Scientist: How can a nanobody grip a patch of helices and loops crowded with acidic side chains, which are costly to pull out of water? The target is a DUF3293 domain-containing protein from Rhodocyclales, possibly just one domain of it.

Target sequence: MVKTSELEVAYKATTYRVYLSGGICDLRIGQACEALRCWLETADCEQFSIITAYNPGSQPTDEAINAERQAQLECELLEGNYEPYAGQNVPDSDAWPVEESCFVPDLGPEDACALAEDYGQNAVISGGADGVPHLVWIEASEK

Starting nanobody: QVQLVESGGGLVQPGRSLRLSCAASGYDISYFRMAWYRQAPGKQRELVASIGITGRTRYADSVKGRFTISRDNGKNTVYLQMNSLKPEDTAVYYCNVFGLGYWGQGTQVTVSS

Co-folded model of the target and the binder:
Amino acid sequence: MVKTSELEVAYKATTYRVYLSGGICDLRIGQACEALRCWLETADCEQFSIITAYNPGSQPTDEAINAERQAQLECELLEGNYEPYAGQNVPDSDAWPVEESCFVPDLGPEDACALAEDYGQNAVISGGADGVPHLVWIEASEK
Amino acid sequence: QVQLVESGGGLVQPGRSLRLSCAASGYDISYFRMAWYRQAPGKQRELVASIGITGRTRYADSVKGRFTISRDNGKNTVYLQMNSLKPEDTAVYYCNVFGLGYWGQGTQVTVSS
Repeated sequence: MVKTSELEVAYKATTYRVYLSGGICDLRIGQACEALRCWLETADCEQFSIITAYNPGSQPTDEAINAERQAQLECELLEGNYEPYAGQNVPDSDAWPVEESCFVPDLGPEDACALAEDYGQNAVISGGADGVPHLVWIEASEK
Repeated sequence: QVQLVESGGGLVQPGRSLRLSCAASGYDISYFRMAWYRQAPGKQRELVASIGITGRTRYADSVKGRFTISRDNGKNTVYLQMNSLKPEDTAVYYCNVFGLGYWGQGTQVTVSS
């Protein structure tokens, strides 16, 4: 749960791919995606988040462990009555790993950060009805 | 090979305590949320408690305030402290890697006068 300029550059140099019922949406931090905005409007969805359990602390982790951690996150989201959609965080550079992710309608930034903190993440992506994703850094709790 | 081995079950009187242990081998639980489930005869298996990698816990309403889940990653072990036991707590208790297919064999807890 560490903010650095290297991490911020890497996260912004990444495509956040989401597999929705109407097709693939490729998101970039700070950029509006009209397909996503339309999907959110049709779903009557005011907010969303993208979260992953991959590579805690941004430290490369074995793929089998990552896959099982992602399965735990998905189960936790379903128990919370969310409807997660599959996604991938695809960096511009092969210096950073591709990560599986969850696009989660109705999940707000505070709750997304709380969930992601349990999986050792540094940041999440969140946005509103305008379809513009924002980087949200996870503030470490005292606990 | 992944193994989860529960222990600490037994026959106890109402109001007494038991401490269950789940020792894992072949699997590093420090990466994962861990859980205790129970199954009484003729009933579905139900979640009792879970604990995340940062130590955050969740409990079924029926056990809140009486049961405490904990973990010791150095020993690759999860615990369930069960206080103020009731006959309704009688069940086989299972350790599980939350949401995944890795289960222990279970340990019987019987609360009876």

Colleague: Polar groups that lose water generally need new partners. All structures and binding effects here are computed, with none tested by experiment. Numbering runs sequentially along each chain, not by an antibody scheme.

Scientist: Take I53V with T54S, in the binder's CDR2. I53 rests against target Y119, while T54 only grazes target E117 and D118. What happens?

Colleague: The variant is predicted to bind better and becomes the incumbent, the design to beat. V53 merely brushes target R69 and D118, but S54 hydrogen-bonds to D118. That bond may help, though the swaps aren't separated.

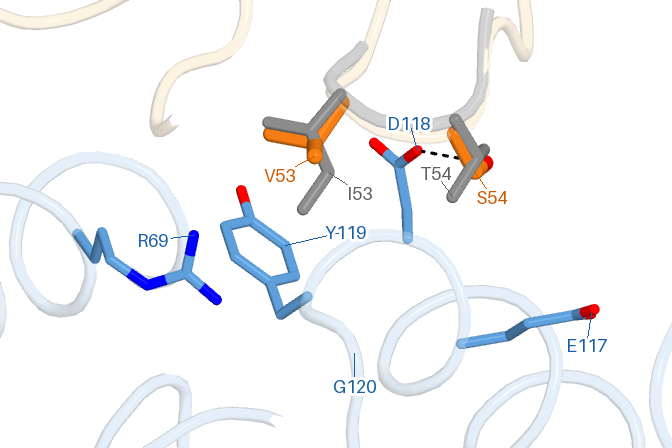
Swaps I53V and T54S near target E117, D118 and Y119, with old side chains gray, new ones orange and target residues blue. Only one of the repeated predictions is pictured each time, with dashes for its possible hydrogen bonds; the discussion ignores those that don't recur across predictions.

Scientist: What about V53Y, given valine's faint contact with target R69 and D118?

Colleague: Predicted affinity rises sharply, and the swap is kept. Y53 lies against target P56, Y119 and G120, and its backbone hydrogen-bonds to that of D118. The ring probably covers a surface that valine cannot reach.

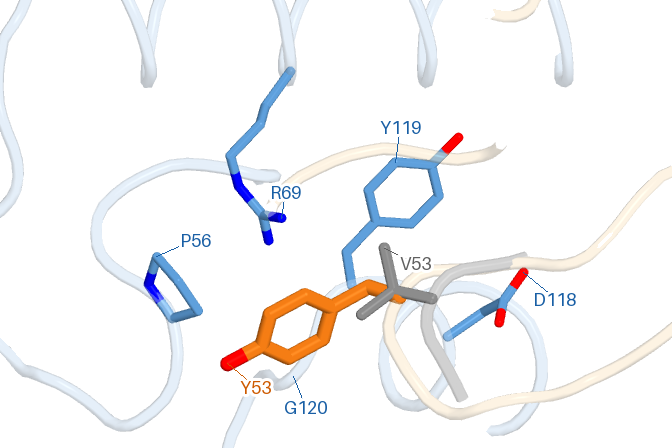
V53Y beside target P56, D118, Y119 and G120.

Scientist: Suppose Y53Q replaces that ring, while R56Y changes a CDR2 arginine resting on target D118.

Colleague: The calculation strongly disfavors the pair and finds no reliable placement for the binder. Losing the ring's packing could matter, as could removing a positive charge near an acid.

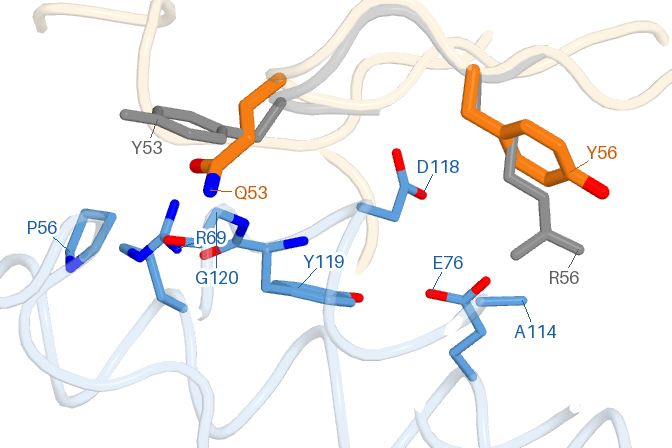
Y53Q and R56Y overlaid on the earlier pose, near target P56, D118 and Y119.

Scientist: And Y53W with Y31L? Y53 covers the target's P56 patch. In CDR1, Y31 touches target T61 and I65 and makes a backbone hydrogen bond to R69.

Colleague: This variant comes out behind in the prediction. L31 keeps target I65 and R69 but loses T61. W53 keeps target P56, G120 and the D118 backbone bond but loses Y119. Binder R33 gains packing against target E76, which apparently doesn't compensate. Either swap could be responsible.

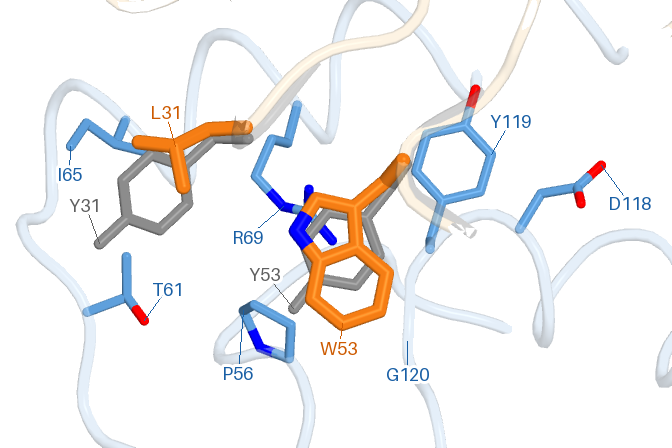
Y31L and Y53W with target P56, T61, I65 and Y119.

Scientist: The incumbent's S54 sits against target D118 and hydrogen-bonds to it. What does S54R do?

Colleague: The modelled interaction gets stronger, giving a new incumbent. R54 forms a salt bridge with target E117, makes backbone hydrogen bonds with D118, and nestles against D118 and G120. Its length and positive charge likely let it engage an acid beyond serine's reach.

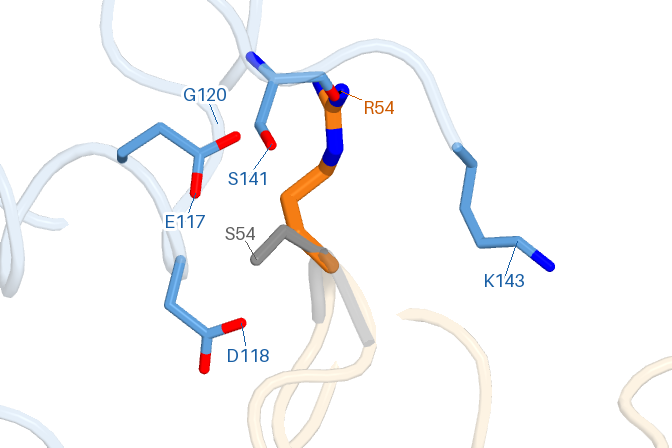
S54R next to target E117, D118 and G120.

Scientist: How does R54L fare, putting leucine where arginine meets target E117, D118 and G120?

Colleague: It is predicted to bind far worse, with no dependable bound arrangement. Serine and threonine also lack the salt bridge yet allow a modelled complex, so leucine may add a penalty by placing hydrocarbon beside carboxylates.

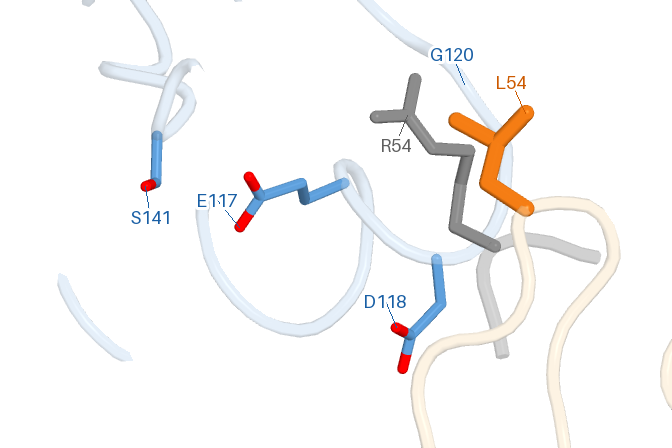
R54L alongside target E117, D118 and G120.

Scientist: In CDR3, G99 just skims target C75. What comes of G99W?

Colleague: Predicted affinity falls steeply. W99 packs against target C75, and binder Y31 against target R69. However, binder R33 and R54 lose their salt bridges to target E76 and E117 respectively, and binder F98 leaves target E79. The bulk seems to shift the interface, buying local contact at a cost elsewhere.

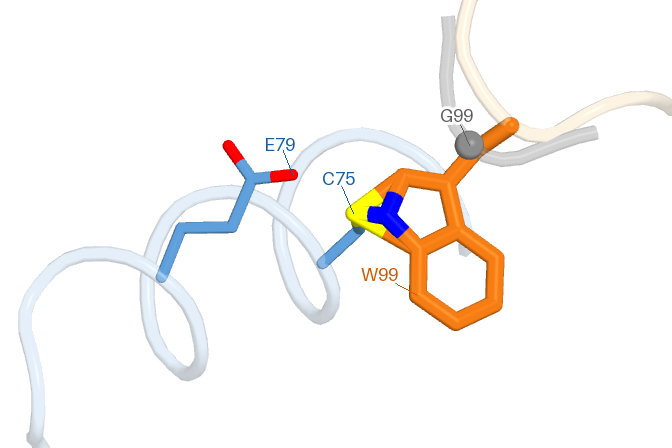
G99W near target C75 and E79.

Scientist: And G52D, at a CDR2 glycine that lightly touches target D118?

Colleague: It comes out far behind in the prediction, without a trustworthy pose. Repulsion between the aspartates is plausible, as is a loop that needs glycine's small size or flexibility.

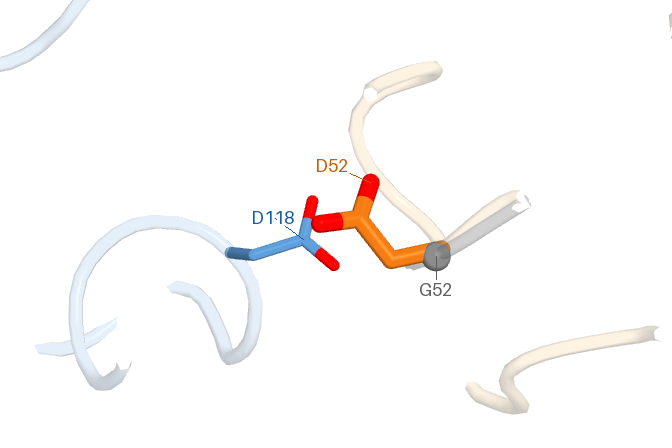
G52D superimposed on the earlier pose, beside target D118.

Scientist: Y102 in CDR3 leans on target E68 and hydrogen-bonds to it. What about Y102R?

Colleague: The modelled interaction gets much weaker. R102 makes no lasting contact with the target, despite the acid nearby. Opposite charge presumably helps only if the side chain can settle in a suitable position.

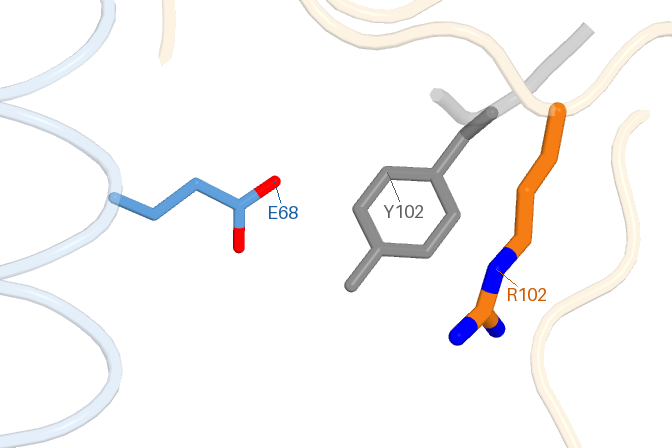
Y102R with target E68.

Scientist: F32 in CDR1 sits among target I65, E68, R69 and Q72. How does F32G compare?

Colleague: It is heavily disfavored by the calculation, and the binder's placement becomes uncertain. The ring probably anchors CDR1 against the hydrocarbon parts of these helix residues. Glycine would leave a gap and could loosen the loop.

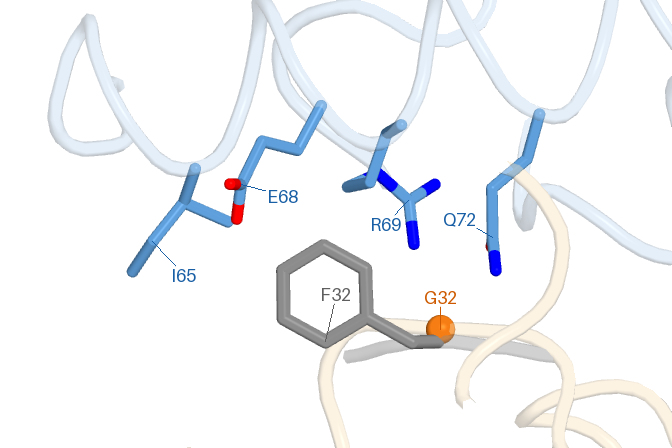
F32G overlaid on the earlier pose, among target I65, E68, R69 and Q72.

Scientist: Consider R33H with R54S. R33, in CDR1, forms salt bridges with target E76 and D118 and a backbone hydrogen bond to Q72. R54 pairs with target E117.

Colleague: Predicted affinity drops a long way. H33 retains the bond to target Q72, touches D118 and Y119, and hydrogen-bonds to Y119, while S54 bonds to target D118. The salt bridges at both positions vanish. Serine at 54 is already the weaker choice in the predictions, so histidine's share is unclear, but hydrogen bonds seem a poor substitute for these charge pairs.

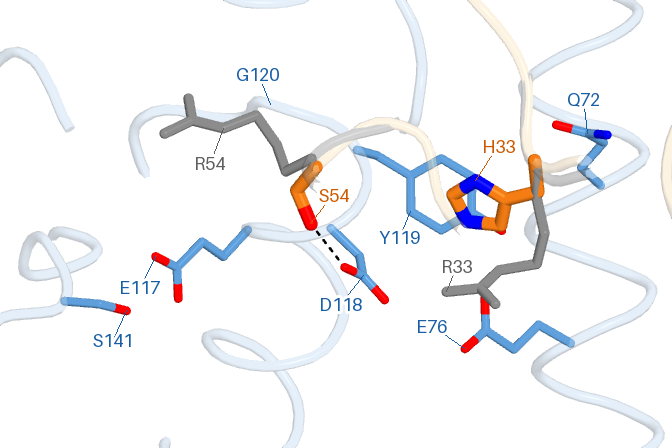
R33H and R54S near target Q72, E76, E117, D118 and Y119.

Scientist: What if Y53W accompanies F98S? Y53 contacts target P56, D118, Y119 and G120. F98, in CDR3, lies across target C75, E76 and E79, with a backbone hydrogen bond to Q72.

Colleague: The variant is predicted to bind much worse, and no convincing complex emerges. Tryptophan at 53 permits a pose alongside Y31L, so I suspect the loss of the F98 ring, although that swap isn't isolated.

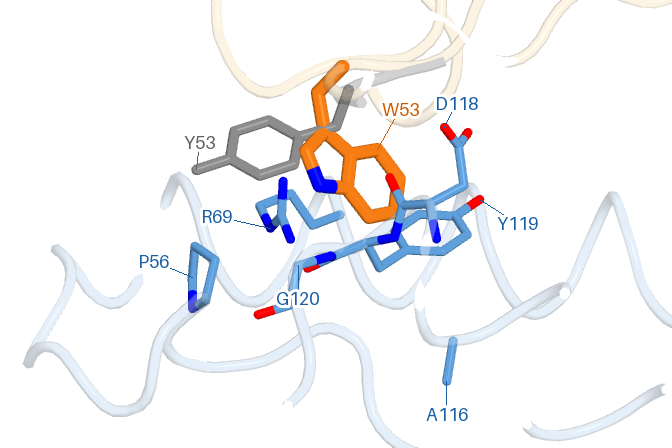
Y53W placed on the earlier pose, near target P56, D118, Y119 and G120.

Scientist: Then R56M with F98Y? R56 touches target D118 and makes a backbone hydrogen bond to it, and F98 has those same helix contacts.

Colleague: The pair lands far behind in the prediction, with no well-defined docking. Methionine removes a charge near an acid, and tyrosine adds a hydroxyl that may not fit. There are no reliable contacts to distinguish these explanations.

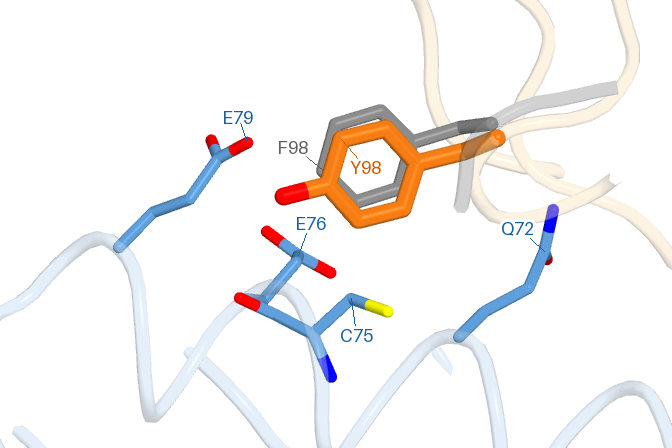
F98Y superimposed on the earlier pose, by target Q72, C75, E76 and E79.

Scientist: How about Y27R with V97T? Y27 in CDR1 presses on target E68 and hydrogen-bonds to it, while V97 in CDR3 hardly reaches target Q72.

Colleague: The modelled interaction weakens greatly. R27 gains a salt bridge to target E68, and T97 a backbone hydrogen bond to target Q72, but binder Y102 loses both its bond and its packing with E68. The tyrosines together may suit that glutamate better than a charge pair does, though V97T could contribute.

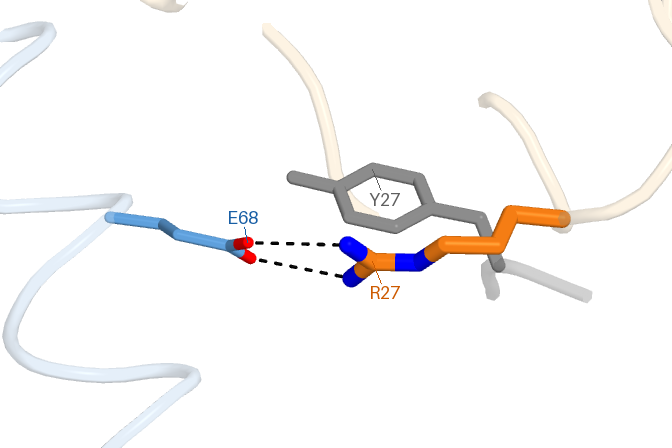
Y27R beside target E68.

Scientist: What does F98H do alone, changing the ring that lies on target C75, E76 and E79?

Colleague: The calculation disfavors it by a wide margin. The binder adopts a different pose, with H98 against target D118 and Y119 and making a backbone hydrogen bond to R69. A smaller, more polar ring apparently cannot hold phenylalanine's place on the helix.

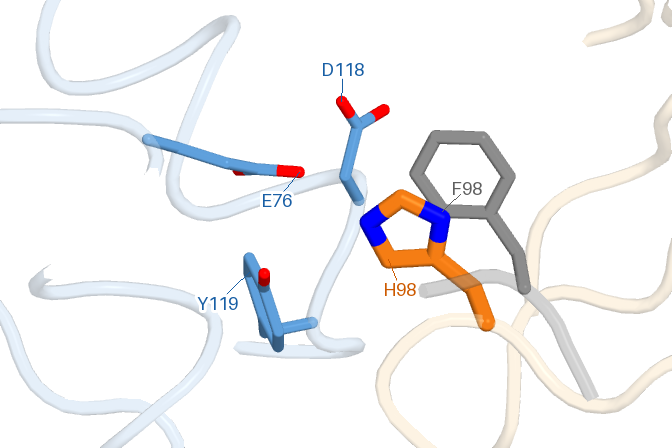
F98H with the old binder laid onto the new pose, near target E76, D118 and Y119.

Scientist: In the incumbent, Y31 touches target I65 and has its backbone bond to R69. What about Y31M?

Colleague: Predicted affinity is essentially unchanged, so the incumbent stays. M31 preserves the backbone bond and contacts target P56, I65 and R69. The aromatic ring looks dispensable here, and the wider contact brings no evident benefit.

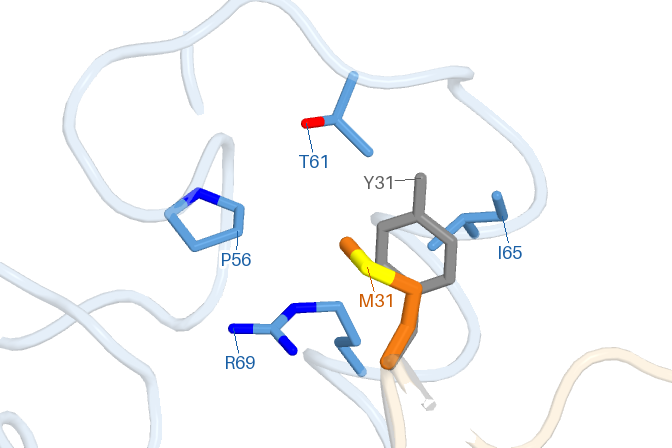
Y31M among target P56, T61, I65 and R69.

Scientist: L100 in CDR3 fits against target E68 and Q72. How does L100F turn out?

Colleague: It is predicted to bind far worse. F100 finds no stable contact, and binder Y102 loses its hold on target E68. The larger, rigid ring probably fails to fit and disturbs its neighbor.

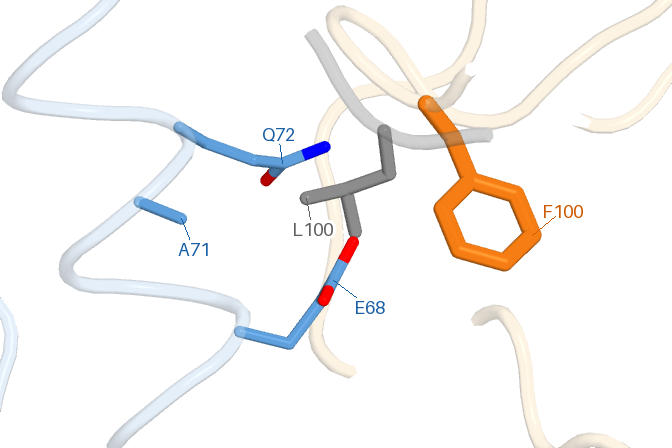
L100F near target E68, A71 and Q72.

Scientist: Which design leads overall?

Colleague: The one carrying I53Y and T54R relative to the start, which it far surpasses in the prediction. Its interface is modelled with confidence.

Final nanobody: QVQLVESGGGLVQPGRSLRLSCAASGYDISYFRMAWYRQAPGKQRELVASIGYRGRTRYADSVKGRFTISRDNGKNTVYLQMNSLKPEDTAVYYCNVFGLGYWGQGTQVTVSS

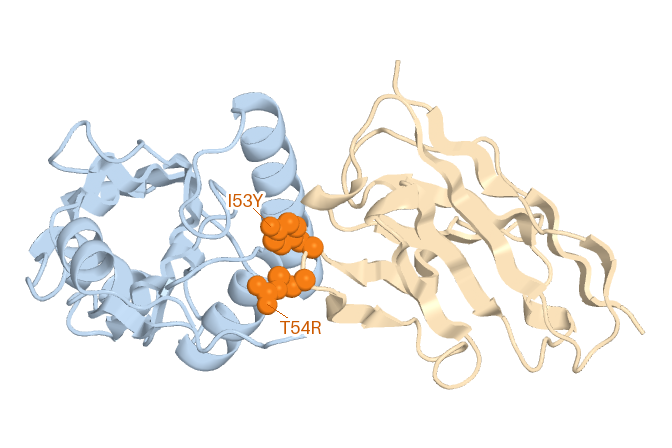
The whole final complex, with the target pale blue, the binder pale orange and side chains differing from the start as orange spheres.

Scientist: So what does this target want from a binder?

Colleague: The predictions favor fitted rings alongside well-placed positive charges. In CDR2, that means tyrosine at 53 over target P56, Y119 and G120, and arginine at 54 reaching target E117. Binder R33 pairs with target E76 and D118. Binder R56 contacts D118 and binder R58 pairs with E76, though no variant isolates these three arginines.

Along the target helix from I65 to E79, the predictions favor phenylalanines at binder positions 32 and 98, leucine at 100, and tyrosines at 27 and 102 meeting target E68. Binder position 31 accepts tyrosine or methionine.

They argue against an acid at binder position 52, leucine at 54, extra bulk at 99 or 100, and trading a fitted tyrosine for arginine simply because an acid is nearby. Weigh each new contact against those it displaces.